Biochemist: The target is bacterial guanylate kinase, with this sequence: MPNNFIVITAPSGAGKSTLIEKLRKQDPALVFSVSYTTRAPRGREQHGREYFFISEQEFRKMISNNEFLEWAEVHGNLYGTSSAFINEQLSCGKTVLLDIDVQGSIILMDKGVKAVYIFISVPSIAELEKRLRRRATDAPEVIEKRLKNAEKEMAEMHRWQHVIINDNLERAFQNLKIIIYSM

The starting minibinder is: SEEELYQLFKKGFLNKFEFVKNNPNGYELMKPRMEAFFKAFDVSEKTARKFYKRLLKEVKDPEQKEIIEKLLQ

A model of the two together, with the target as the first chain:
């Protein structure tokens, strides 16, 4: 099992982005795969940072050229992960992290892609709700949609070999390091 | 604790070794992985050498021993 390819997923609000930022700061040599999408940038998102924002025409051309390890349509927008970038970095001995949603992770698992799959979760939906409302960045109706999606995503958690419960940020980060660097 | 850290180090070495065994470049592939471990867990050079010396006594596989001996150099 190649332990240099790490796939991290989490429901919205579980603290995945905070944990990933801590990893980036601690180990600048880690390679993060940037996914492709056909949706427009939101807020402060920048091309080449959160996503490669491309046209649907270009995305479908990449599909026809078999350039994606996985891709999916979500609410009318396409999302995909480049095979060539990941394979090139792994062949150079780099540790590659892929930050994708639950559906993308399941697609990789179902295709038999060898990786270390990590699900970052909260203790419960109730705890996730508290975190989402406390941030006060979204309207209440947006929060309700996120909670419903998170409940659906957490129902898939049994598929993961590695589950990190983020009830304490430092503990979750130490557990993440253990998985990345010792498994 | 240092003992817990050693056990993680040992697990990491053995897991990575399974991907490099019988590879003539095994040492070159192992070295950066183990260095990343030591950096991630703030393991000093002195403690890292202690860990390698202890692991060398514990493993029986000749290829594992050879790699550990090179890592100690």
């Amino acid at each position: 099992m190649p332990n240099n390819f790490i796939v991290i997923t989490a429901p919205s609000g579980a603290g995945k982005s905070t944990l990933i930022e801590k990893l980036r700061k601690q180990d600048p040599a880690l390679v993060f795969s940037v996914s492709y999408t056909t949706r427009a940038p939101r807020g402060r998102e920048q091309h080449g940072r959160e996503y490669f924002f491309i046209s649907e025409q270009e995305f479908r051309k990449m599909i026809s050229n078999n350039e994606f390890l996985e891709w999916a349509e979500v609410h009318g927008n396409l999302y995909g992960t480049s095979s060539a970038f990941i394979n090139e970095q792994l062949s150079c001995g780099k540790t590659v992290l892929l930050d994708i949603d639950v559906q993308g992770s399941i697609i990789l698992m179902d295709k038999g892609v060898k990786a270390v799959y990590i699900f970052i979760s909260v203790p419960s939906i109730a705890e996730l709700e508290k975190r989402l409302r406390r941030r006060a960045t979204d309207a209440p109706e947006v929060i309700e949609k996120r909670l419903k999606n998170a409940e659906k995503e957490m129902a898939e958690m049994h598929r993961w070999q590695h589950v990190i419960i983020n009830d304490n940020l430092e503990r979750a980060f130490q557990n993440l390091k253990i998985i990345i660097y010792s498994m | 604790s240092e003992e817990e850290l050693y056990q993680l180090f040992k697990k990491g070495f053995l897991n990575k070794f399974e991907f490099v065994k019988n590879n003539p470049n095994g040492y070159e592939l192992m070295k950066p992985r183990m260095e990343a471990f030591f950096k991630a867990f703030d393991v000093s050079e002195k403690t890292a050498r202690k860990f390698y010396k202890r692991l060398l006594k514990e493993v029986k596989d000749p290829e594992q021993k050879e790699i550990i001996e090179k890592l100690l150099q």

Structural biologist: All the structures and binding outcomes here are predictions from modeled complexes, not measurements.

Biochemist: How do you rate the binder mutations N15->V and F41->L, made together?

Structural biologist: Very harmful, most likely, and the mutant has no reliable docked position. N15, in the binder's first helix, hydrogen-bonds to the backbone of target S182, which valine's side chain cannot do. F41, in the second helix, rests against target K177, I178 and Y181, where leucine offers less surface. Either loss could matter. The starting design remains our baseline.

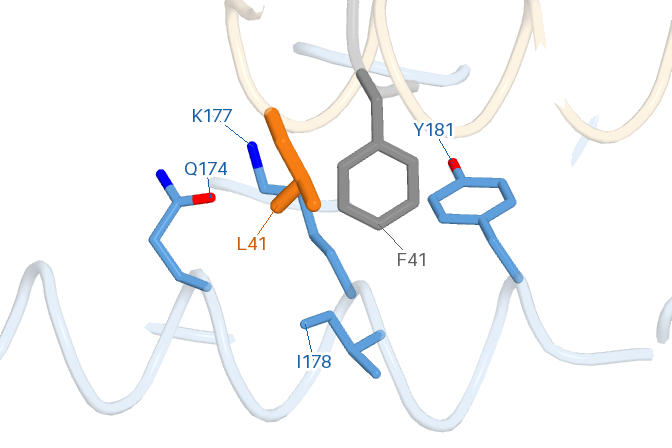
F41->L beside target K177, I178 and Y181, with the old side chain gray, the new one orange and target residues blue. These views use one predicted model apiece and draw its polar contacts as dashes; the discussion ignores those that don't recur across predictions.

Biochemist: Is F19->Y with R33->P a gain or a loss?

Structural biologist: A predicted loss, again with uncertain docking, so neither is kept. Binder F19 lies against target P2, and tyrosine retains that ring. Binder R33 hydrogen-bonds to the backbone of target I180. Proline removes that bond and may distort the second helix, making it the likelier culprit.

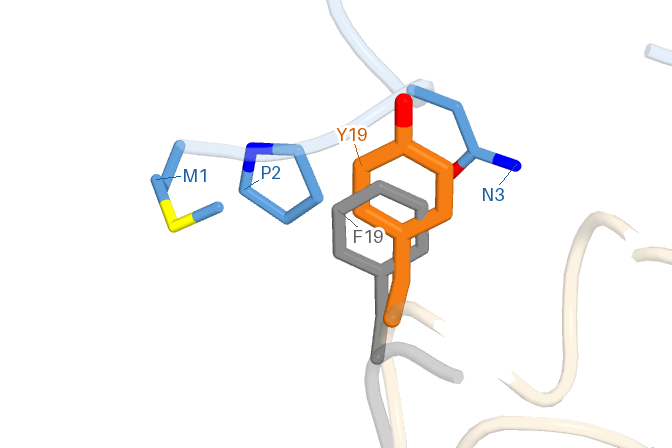
F19->Y near target M1, P2 and N3.

Biochemist: Which way does binding move with F19->Y and N23->I?

Structural biologist: Sharply upward in the prediction, making this the new baseline. The binder's ring at 19 now meets target N4 instead of P2. Loop residue N23 has no lasting contact, whereas the greasier isoleucine settles against target C92. Binder K11 and L29 also pick up target S182 and G93, and K39 bonds to the backbone of target Q26. The gain belongs to the pair, though it further implicates proline in the previous mutant.

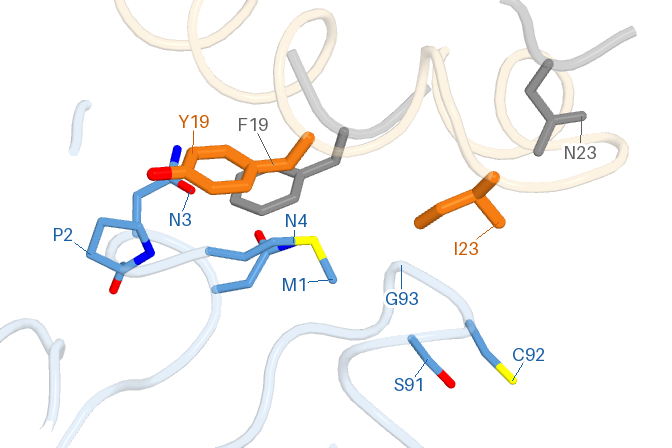
F19->Y and N23->I near target P2, N4 and C92, with the old binder laid onto the new pose.

Biochemist: Do R33->M and A40->Y leave affinity intact?

Structural biologist: No, predicted affinity drops steeply, and no dependable complex emerges. Methionine cannot make R33's bond to target I180. Binder A40 nestles against target Q26 and Y181, its backbone bonded to target K177, so I suspect tyrosine is too bulky there. The baseline stands.

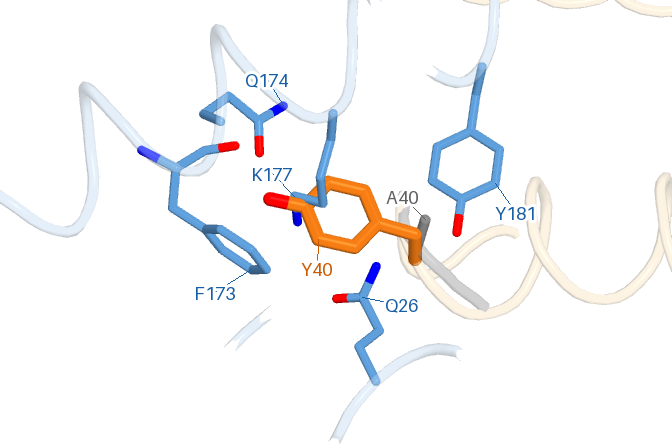
A40->Y near target Q26, K177 and Y181, with the mutant laid onto the earlier design's pose.

Biochemist: Do G12->D and I23->P improve binding?

Structural biologist: No, modeled binding is much worse, and the binder's placement is unresolved. Binder G12 only grazes target Y181 and S182; aspartate adds bulk and charge where there may be little room. Proline replaces the isoleucine touching target C92 and constrains the binder's loop. Both are dropped.

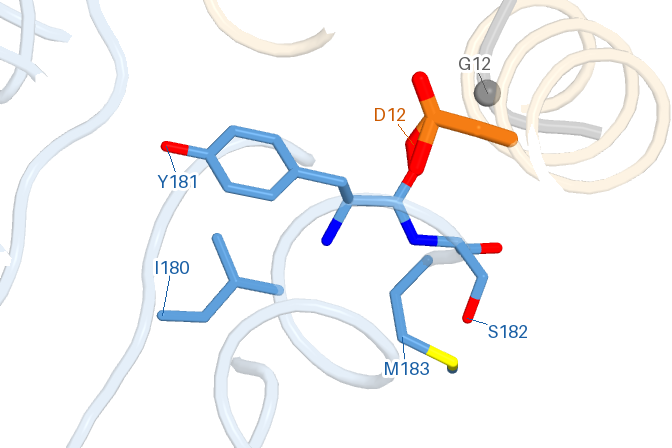
G12->D near target Y181 and S182.

Biochemist: Is binding preserved with Y6->F and V20->L?

Structural biologist: Preserved and improved, by prediction, so both enter the baseline. Binder position 6 has no stable target contact either way. Neither has V20, but the longer leucine reaches target G93, and binder I23 spreads onto S91 and G93. Glycine leaves its backbone exposed, which plausibly suits such nonpolar cover. Binder K16 switches its hydrogen bond from target G93 to N4, while R33 lets go of target I180 and Y181, so those contacts look dispensable.

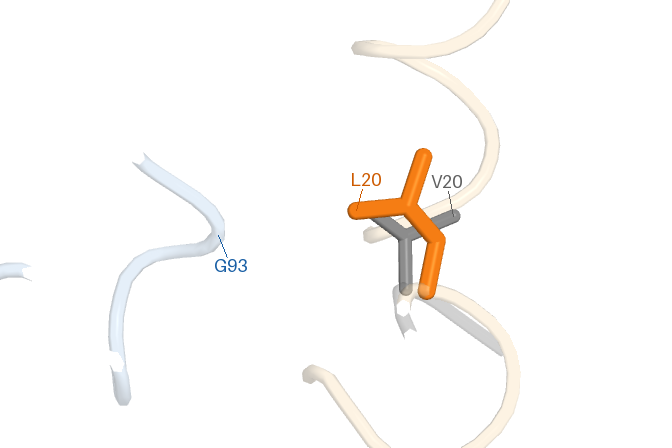
V20->L beside target G93.

Biochemist: How would you rate P32->A with P62->E?

Structural biologist: Neutral, most likely, and the baseline is unchanged. These positions, in the binder's second and fourth helices, have no persistent target contact before or after. Binder R33 regains target I180 and Y181, and I23 loses target S91, with no evident net effect.

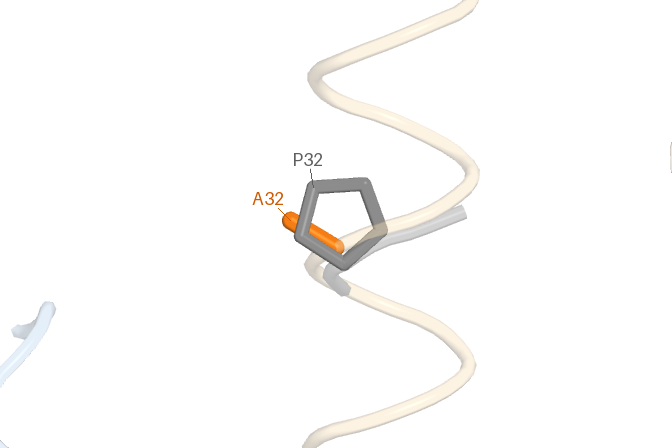
P32->A, with no target residue close enough to draw.

Biochemist: Is N15->Y with K16->T a gain or a loss?

Structural biologist: Seemingly a heavy loss, without a trustworthy bound arrangement. Binder N15 bonds to the backbone of target S182 and touches M183, while K16 bonds to target N4. Tyrosine is probably too long to replace the amide, and threonine too short to replace lysine. Neither carries forward.

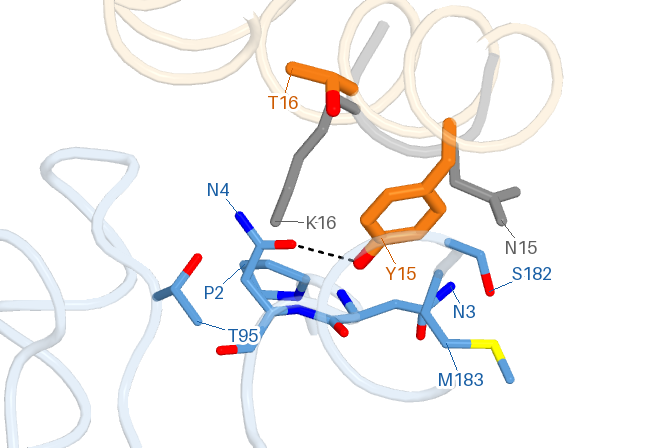
N15->Y and K16->T near target N4, S182 and M183.

Biochemist: Where does binding go with L8->A and A36->G?

Structural biologist: Far downward in the model, so we keep the baseline. Binder L8 sits against target I178 and S182, whereas alanine merely brushes them and Y181, presumably giving up hydrophobic burial. Binder position 36 skims target D27 and Y181 either way, but glycine may loosen its helix.

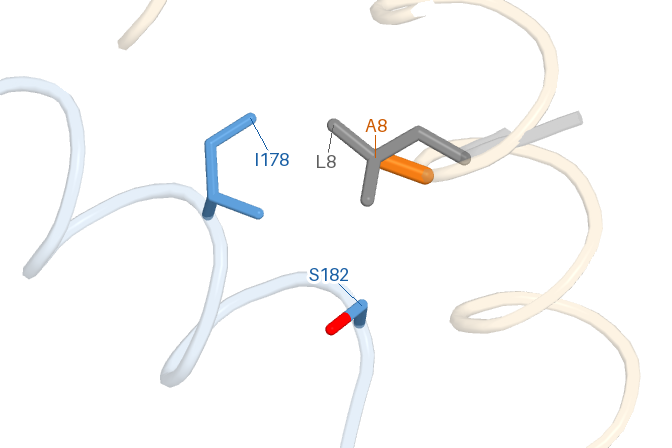
L8->A beside target I178 and S182.

Biochemist: Does affinity stay intact with L29->A and A40->S?

Structural biologist: No, computed affinity falls sharply, and the docking becomes unreliable. Alanine is probably too short to reproduce binder L29's contact with target G93. Serine at 40 is small, but brings a hydroxyl to the close, probably nonpolar fit against target Y181. I can't divide the blame, and neither stays.

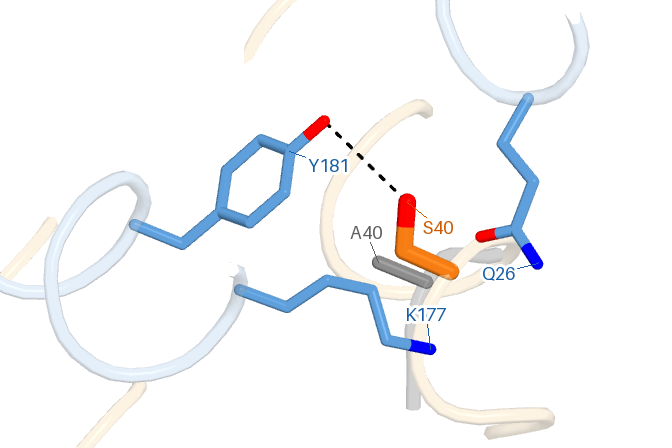
A40->S near target Q26, K177 and Y181.

Biochemist: Does N15->S with Y19->I improve binding?

Structural biologist: No, predicted binding is worse, and the baseline holds. Serine bonds to the backbone of target M183 instead of S182. In the baseline, binder Y19 touches target N4 and G93 and hydrogen-bonds to the backbones of L90 and K94. Isoleucine touches target P2 and N4 but has no hydroxyl for such bonds. Binder I23 also loses target S91 and G93, suggesting that this whole patch loosens.

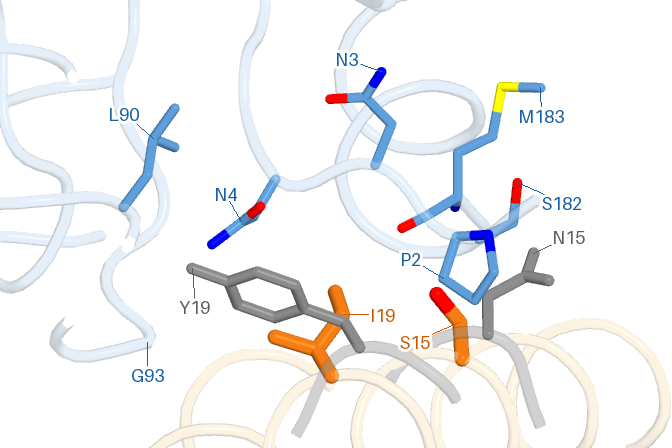
Y19->I and N15->S near target N4, L90, G93, S182 and M183.

Biochemist: Is binding preserved with I23->M and K39->H?

Structural biologist: No, it is predicted to be greatly reduced, so both are discarded. Yet methionine keeps isoleucine's contacts with target S91, C92 and G93. Histidine leans on target Q26 and bonds to its backbone, where K39 is only in glancing contact in this baseline. Binder Y19 loses target G93, but the contacts don't explain so large a drop.

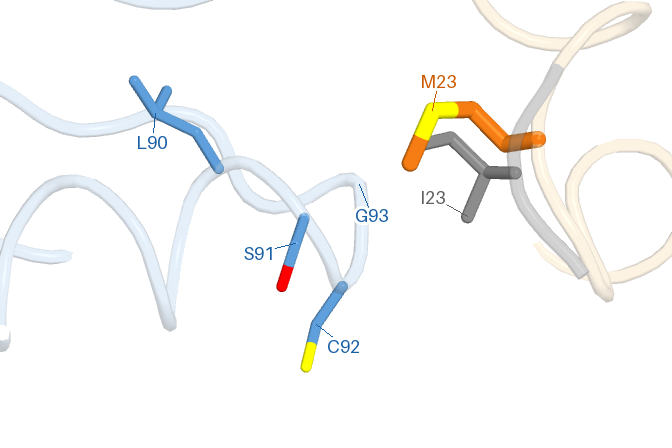
I23->M beside target S91, C92 and G93.

Biochemist: What is your rating of G12->W with K16->T?

Structural biologist: Harmful, most likely, leaving the baseline in place. Tryptophan gains contact with target Y181, and binder N15 adds a bond to the backbone of target M183. However, threonine loses K16's bond to target N4, and binder L8 comes off target I178. The large ring may shift the first helix, though K16->T could also account for the decline.

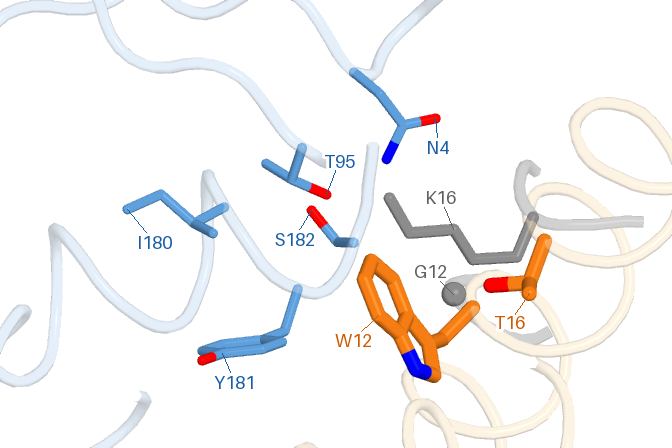
G12->W and K16->T near target N4, Y181 and S182.

Biochemist: Is E4->K with P32->A a gain or a loss?

Structural biologist: Seemingly a gain, and both join the baseline. Neither binder position makes lasting target contact before or after, and I23 loses target S91, so contacts don't explain it. Reversing the surface charge or removing a helical proline might help indirectly. The earlier neutral result with P32->A hints at E4->K, but neither is isolated.

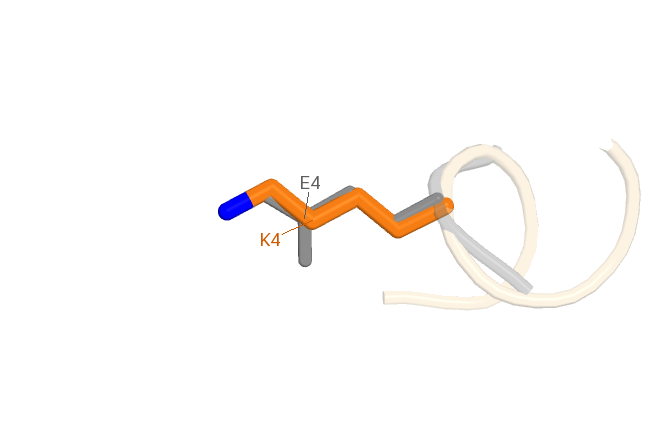
E4->K, with no target residue near enough to show.

Biochemist: Which direction does binding take with L29->I and A40->E?

Structural biologist: Steeply downward, as computed, with no convincing docked arrangement, so neither is kept. Isoleucine branches closer to the backbone than L29 and may fit target G93 poorly. Glutamate puts bulk and charge into A40's snug place by target Q26 and Y181, which nearby K177 might not offset.

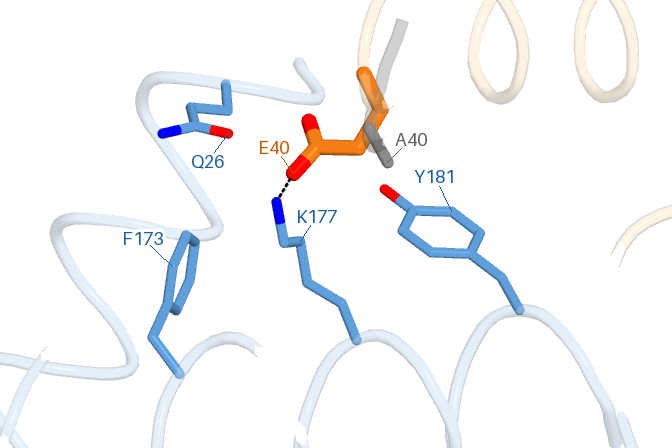
A40->E near target Q26, K177 and Y181.

Biochemist: Which design is best overall?

Structural biologist: The one carrying E4->K, Y6->F, F19->Y, V20->L, N23->I and P32->A. It is predicted to bind far better than the start, with a confidently modeled interface: SEEKLFQLFKKGFLNKFEYLKNIPNGYELMKARMEAFFKAFDVSEKTARKFYKRLLKEVKDPEQKEIIEKLLQ

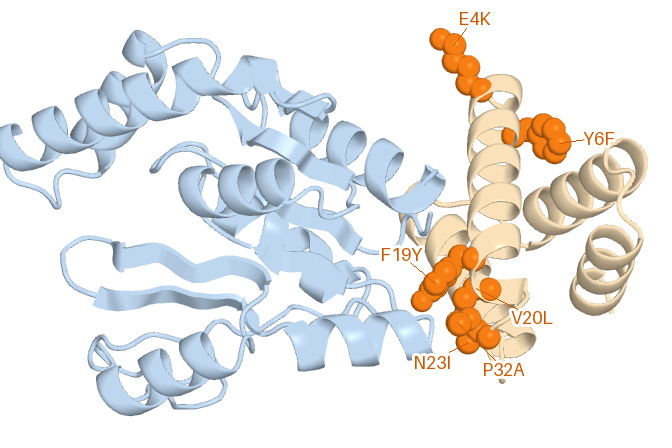
The final complex, with the target pale blue, the binder pale orange and side chains that differ from the start as orange spheres.

Biochemist: So what does this target want from a binder?

Structural biologist: The predictions favor covering two patches. At the target's C-terminal end, they favor large hydrophobic side chains: binder L8 against I178, F37 against Y181, and F41 against K177, I178 and Y181. Binder position 40 seems to need a small nonpolar residue, and 15 an asparagine bonded to the backbone of target S182.

Around target G93, they favor binder L20, I23 and L29, plus Y19, whose ring also reaches target P2 and N4 and which hydrogen-bonds to the backbone of target L90. At the edge, binder R33 forms a salt bridge with target D27, and K39 bonds to the backbone of target Q26.

They disfavor trimming the leucines at binder positions 8 and 29, replacing G12, N15 or A40, shortening K16, and putting proline at 23 or 33. Because every mutant pairs two mutations, these preferences are inferences, and added contacts alone do not guarantee better predicted binding.